The target is a GIY-YIG domain-containing protein from Alphaproteobacteria.

Target sequence: MKPGYVYILTNKPGGVLYIGVTSDLSQRIAQHRSRAVPGFTRDYNCERLVWCERFDSIEDARTFEHRMKKWNRAWKVARIEERNPDWRDLFEDGLMP

Starting binder sequence: MSERERELRREIREARRHIRELRRNIPVESPSSRRFFERMLEAYQDHLAELLEELAEEIRRNQ

All structures and binding effects described here were computed, and none has been tested by experiment.

## Trial 1: F36→M

The swap F36→M, in the binder's second helix, was predicted to strengthen binding over the starting design. Phenylalanine had rested against target H32 and R35, whereas methionine lay against target Q31 and H32. Both side chains are large and hydrophobic, but methionine can bend where an aromatic ring cannot, which may have let it fit this helical surface more closely. The M36 variant became the running best.

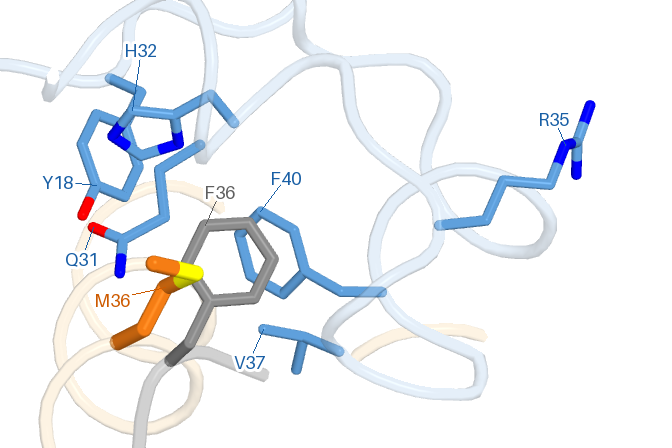
Binder F36→M near target Y18, Q31, H32, R35, V37 and F40, with the old side chain in gray, the new one in orange and target residues in blue. The close-ups each come from a single predicted structure, whose polar contacts are dashed; the description keeps to bonds found in a majority of the models.

## Trial 2: M36→S

At the same binder position, M36→S underperformed the running best in silico by a wide margin. Methionine had reached target Q31 and H32, but the serine variant could not be placed reliably on the target, so its contacts are uncertain. Serine is short and polar, and it probably left bare a surface that the larger side chain had covered. M36 was kept.

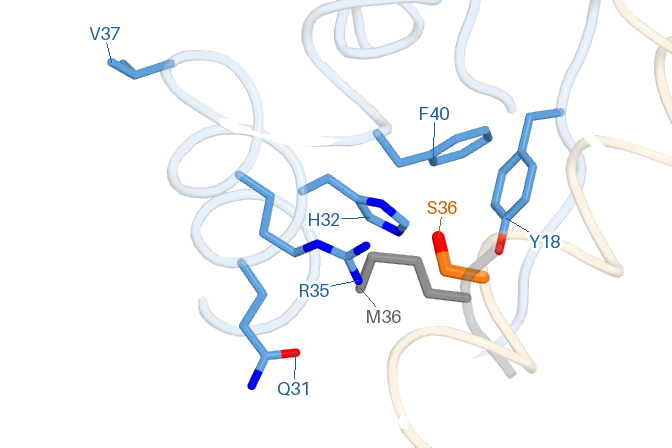
Binder M36→S, with target residues including Q31, H32, V37 and F40.

## Trial 3: H47→Y

Farther along the binder's second helix, H47→Y was predicted to strengthen binding greatly. Histidine had lain against target G15 and V16. Tyrosine kept those loop contacts and also reached target R73, while binder E50 lost its salt bridge to that arginine.

A glycine leaves the backbone exposed for a flat ring to rest on, and arginine also pairs well with aromatic rings. The larger tyrosine plausibly gained enough from spanning them to outweigh the lost ion pair. Y47 joined M36 in the running best.

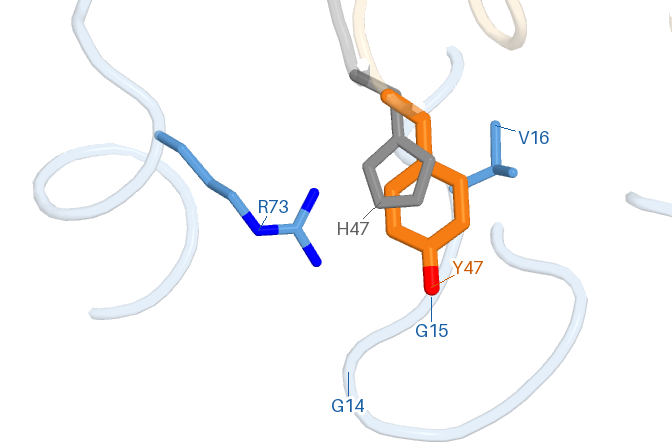
Binder H47→Y beside target G14, G15, V16 and R73.

## Trial 4: A43→M

A43→M, one turn back along the same binder helix, was predicted to weaken binding severely. The alanine's methyl group had sat against Y18, on a strand of the target. With methionine, no dependable arrangement of the complex emerged. An alanine at an interface can mark a point of very close approach, and a likely reading is that the longer side chain had nowhere to go. A43 stayed.

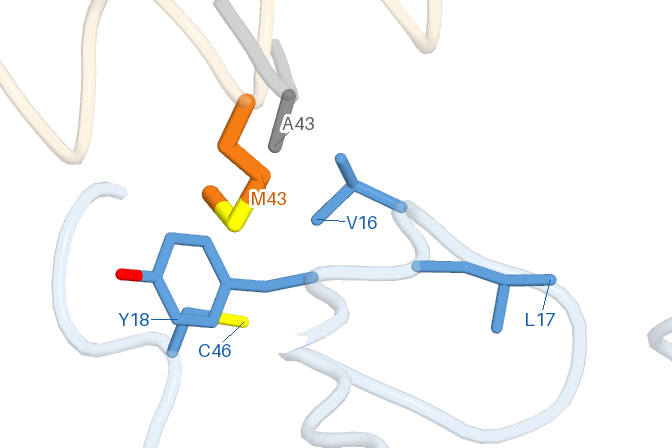
Binder A43→M with target V16, L17, Y18 and C46.

## Trial 5: E11→D

In the binder's first helix, E11→D left predicted binding about the same. Glutamate had formed a salt bridge with K12 in a target loop, and aspartate kept it despite being one carbon shorter. Elsewhere, binder Y47 lost its contact with target R73 at no evident cost. The flexible lysine could presumably meet an acid of either length. The running best retained E11.

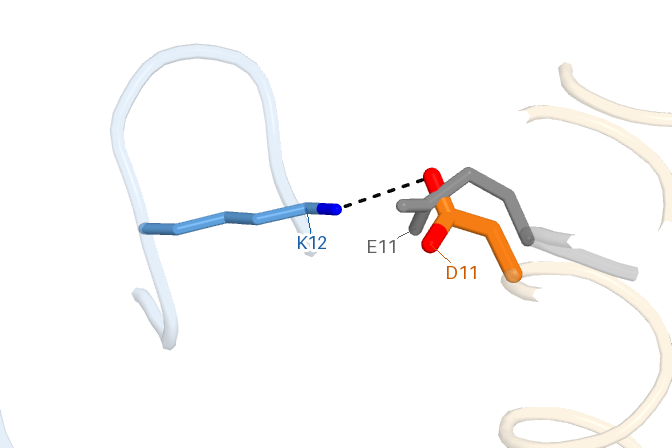
Binder E11→D and target K12.

## Trial 6: A43→F

The binder carrying A43→F heavily underperformed the running best in silico. Where alanine had tucked against target Y18, phenylalanine gave a complex too uncertain to read contacts from. An aromatic ring next to a tyrosine can look attractive, but stacking requires room. As with methionine, the added bulk probably kept the second helix from settling onto the target strand. The swap was dropped.

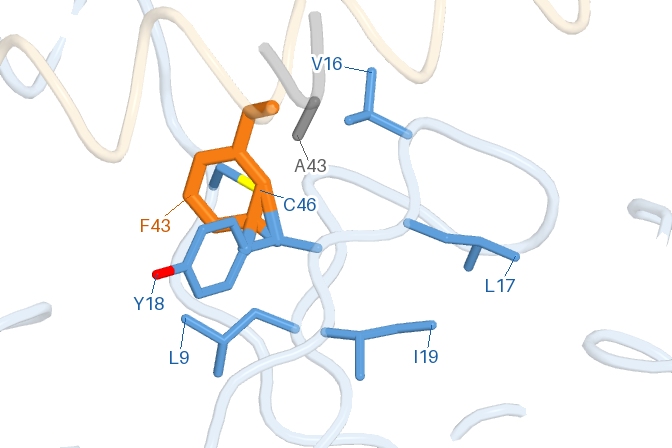
Binder A43→F among target L9, V16, L17, Y18, I19 and C46.

## Trial 7: A43→T

A43→T, another swap at this binder position, was predicted to weaken binding sharply. Threonine still touched target Y18 as alanine had, although binder Y47 no longer reached target R73. That contact had also disappeared harmlessly in trial 5, so its loss hardly explains the result.

Threonine branches right next to the backbone, brings a hydroxyl that is costly to bury, and favors helices less than alanine does. Any of these may have mattered, but limited space is the simplest inference that also covers methionine and phenylalanine. Alanine remained in place.

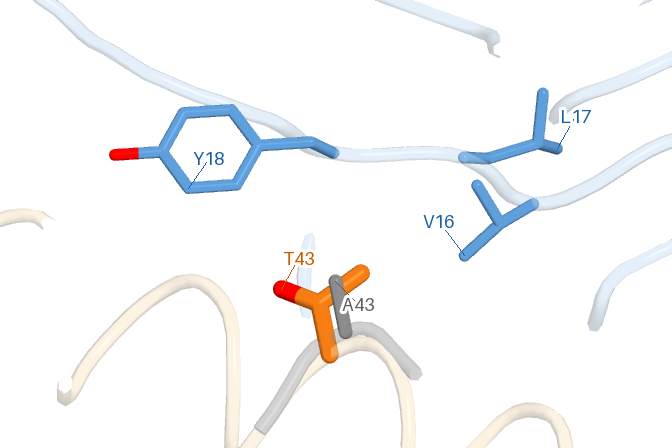
Binder A43→T next to target V16, L17 and Y18.

## Trial 8: H18→D

With H18→D in its first helix, the binder greatly underperformed the running best in silico. Histidine had nestled against the aromatic rings of target F40 and Y44, while the aspartate variant had no trustworthy modeled position on the target. A carboxylate prefers to stay surrounded by water and is a poor partner for the face of an aromatic ring, so the new negative charge may have been responsible. H18 was retained.

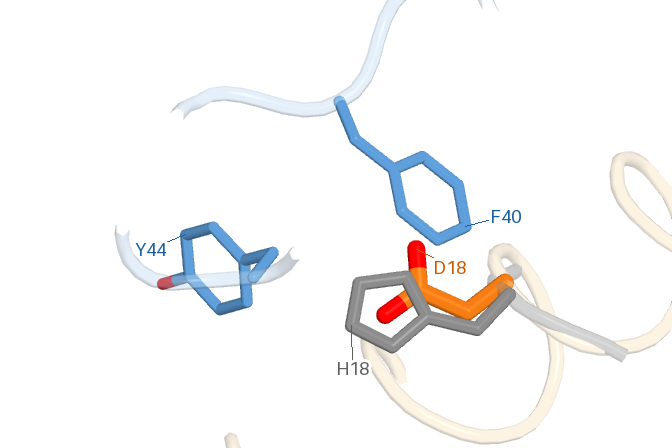
Binder H18→D, laid onto the earlier design's pose, with target F40 and Y44.

## Trial 9: E14→L

Predicted binding was essentially unchanged by E14→L, in the binder's first helix. In the running best, glutamate only grazed target Y44, and leucine made fuller contact with that ring. A hydrophobic side chain is a reasonable partner for tyrosine, and the contacts do not explain why the extra packing brought no gain. E14 was carried forward.

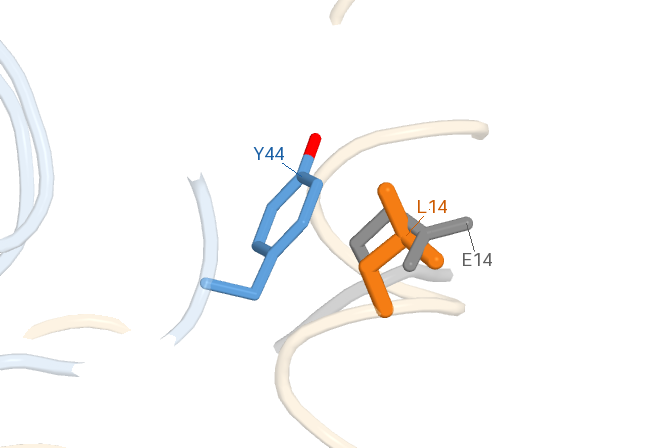
Binder E14→L alongside target Y44.

## Trial 10: N25→S

Near the end of the binder's first helix, N25→S performed on a par with the running best in silico. Asparagine had made only glancing contact with V37 and P38 in a target loop, and serine just brushed target V37. With so little surface involved, exchanging one small polar residue for another probably had little to disturb. The running best kept N25.

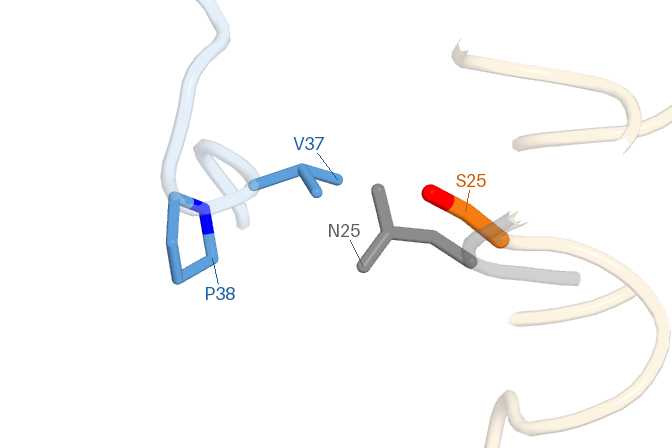
Binder N25→S near target V37 and P38.

## Trial 11: E50→S

E50→S, in the binder's second helix, outperformed the running best in silico. Glutamate had still leaned on target R73, although their salt bridge had vanished when binder Y47 arrived. Serine scarcely reached the arginine, and elsewhere binder F37 gained a contact with target G39.

Holding a charged group at an interface without a good ion pair can be costly. Shortening this side chain may have removed that cost or let the helix settle differently, though the contacts cannot distinguish these ideas. S50 entered the running best alongside M36 and Y47.

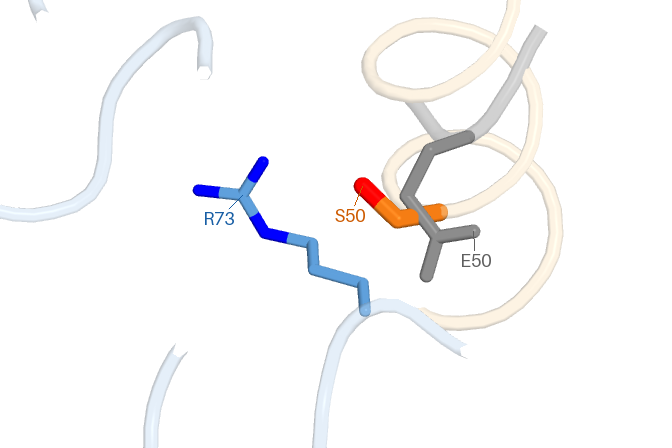
Binder E50→S and target R73.

## Trial 12: R39→G

The swap R39→G, in the binder's second helix, made no appreciable difference to predicted binding. Arginine had lain against target Y18 and formed a salt bridge with target E65, but it also sat close to the positive charge of target K69. Glycine kept only a faint contact with target Y18, while binder M40 picked up one with target N45. Attraction and repulsion were removed together and may have roughly canceled. R39 stayed in the running best.

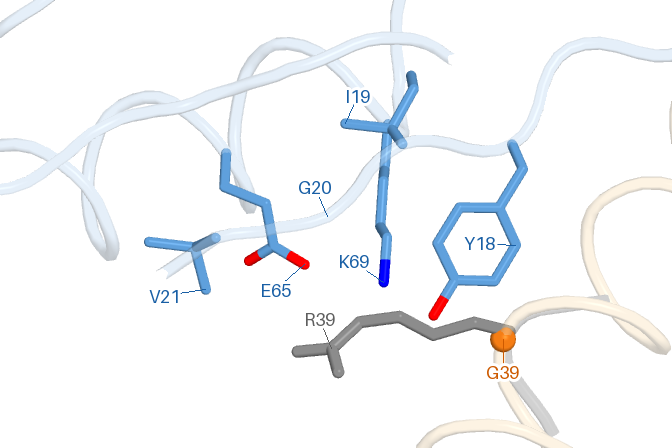
Binder R39→G with target Y18, I19, G20, V21, E65 and K69.

## Trial 13: R39→D

Reversing the charge at that binder position with R39→D roughly matched the running best in silico. Aspartate preserved the contact with target Y18, and the charged neighbors traded roles: target K69 became the salt-bridge partner and target E65 the nearby like charge. Since the target offered both signs here, a positive, negative or uncharged residue apparently came out about even. The swap was not carried forward.

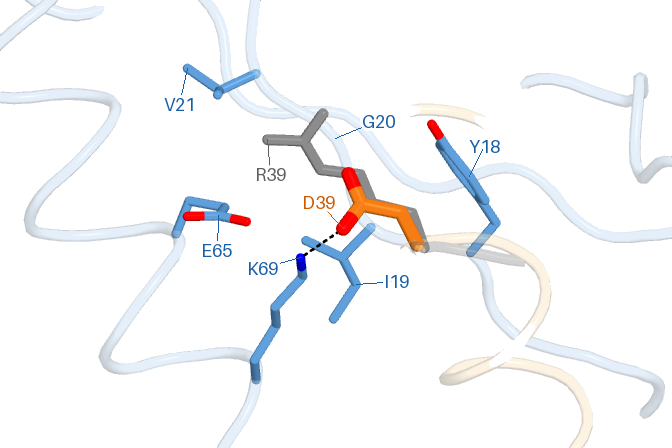
Binder R39→D, with target residues including Y18, E65 and K69.

## Trial 14: S30→E

S30→E, in the loop joining the binder's helices, was predicted neither to strengthen nor to weaken binding appreciably. Serine had no persistent contact with the target, and glutamate made none either. The added charge most likely stayed in solvent, too far from a partner to matter. S30 was kept.

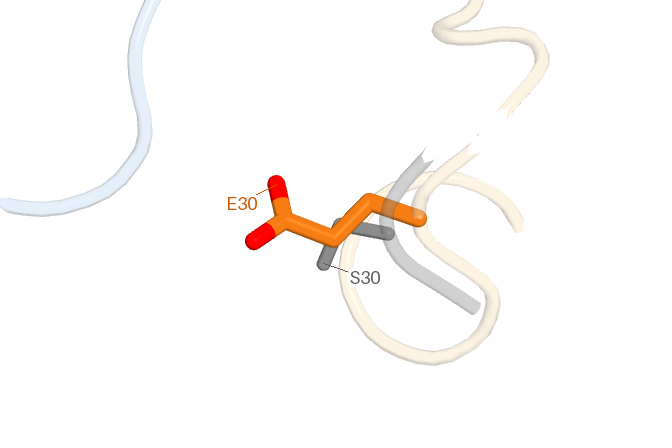
Binder S30→E, with no target residue close enough to be drawn.

## Trial 15: E21→K

In the binder's first helix, E21→K came out level with the running best in silico. Glutamate had only skimmed target Y44, whereas lysine formed a salt bridge with target D43. Binder M40 also gained a contact with target Y44, and binder F37 lost its contact with target G39. Salt bridges that compete with water often contribute little, and the packing changes may have offset each other. E21 remained.

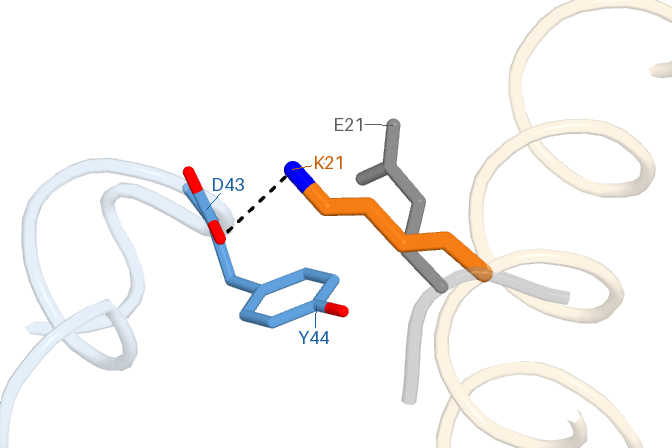
Binder E21→K beside target D43 and Y44.

## Trial 16: M36→H

M36→H, in the binder's second helix, left predicted binding much as it was. By this stage, methionine touched target Q31, H32, V37 and F40. Histidine kept the contact with target F40 and made a hydrogen bond to target Y18. Once again, binder M40 reached target Y44 while binder F37 parted from target G39.

The hydrogen bond may have compensated for the reduced packing. Unlike serine in trial 2, histidine seemed large enough to stay engaged with this patch. M36 was retained.

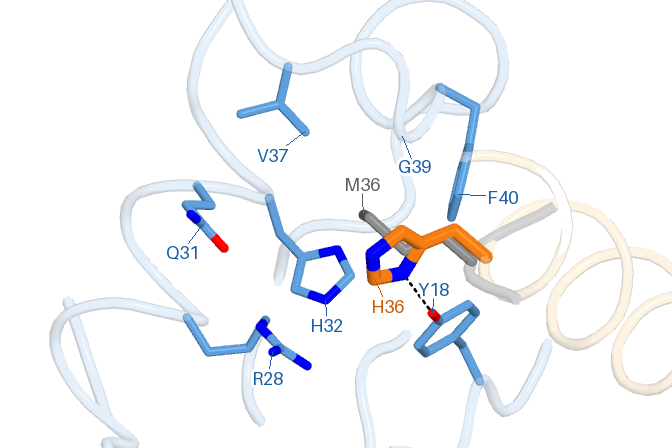
Binder M36→H among target Y18, R28, Q31, H32, V37, G39 and F40.

## Trial 17: H18→S

The first-helix swap H18→S performed comparably to the running best in silico. The binder's histidine now rested on target Y44 alone. Serine maintained that contact, and binder E21 also settled against the same tyrosine. The histidine ring therefore appeared dispensable, which suggests that aspartate's penalty in trial 8 came from its charge more than its size, although the running best had changed in between. H18 stayed.

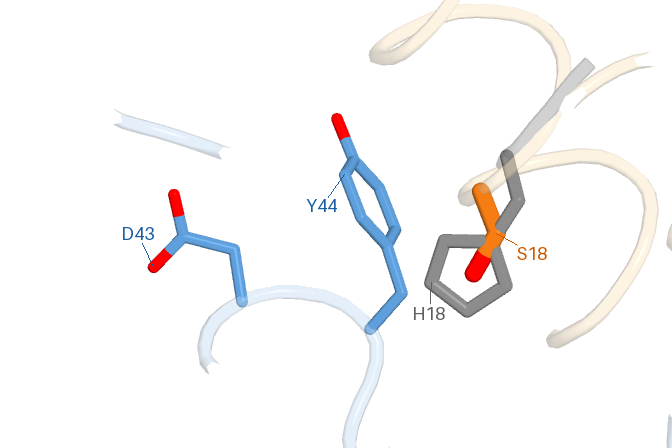
Binder H18→S near target D43 and Y44.

## Trial 18: Y47→E

In the binder's second helix, Y47→E was predicted to weaken binding greatly. Tyrosine had stretched across target G15, V16 and R73, but glutamate touched only target V16, and binder F37 lost its contact with target G39. No salt bridge to target R73 appeared despite the complementary charge. The site seemed to need a broad aromatic surface, which a slender acidic side chain could not supply. Y47 was kept.

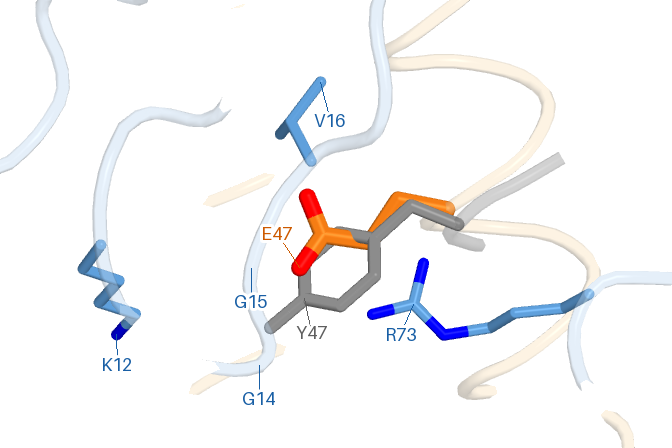
Binder Y47→E with target K12, G14, G15, V16 and R73.

## The overall best design

The best design in the series carried F36→M/H47→Y/E50→S. It far outperformed the starting design in silico, and its interface was modeled with confidence.

Final binder sequence: MSERERELRREIREARRHIRELRRNIPVESPSSRRMFERMLEAYQDYLASLLEELAEEIRRNQ

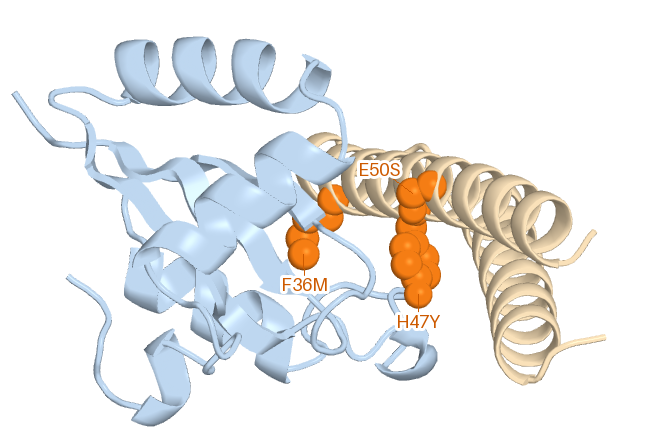
The whole final complex, with the target in pale blue, the binder in pale orange and the side chains of F36→M/H47→Y/E50→S as orange spheres.

## What this target wants from a binder

The predictions favored a closely fitted second helix on the binder. Position 43 needed to be small opposite target Y18, with alanine far ahead of methionine, phenylalanine and threonine. Position 47 did best with tyrosine spanning target G15, V16 and R73. Position 36 favored methionine against target Q31, H32, V37 and F40, with histidine a comparable alternative and phenylalanine a poorer one. At position 50, with Y47 present, serine was preferred to glutamate.

Binder L22, F37, M40 and Y44 supplied further hydrophobic contact, together covering target V16, Y18, V37, G39, F40, Y44 and C46, while binder E42 paired with target K69. These positions were never varied, so their individual importance is unknown. The swaps tried at binder positions 11, 14, 21, 25, 30 and 39 made little predicted difference, even when they created a salt bridge.

The predictions argued most strongly against adding bulk at binder position 43, shrinking position 36 to serine, or placing an acidic side chain at position 18 or 47.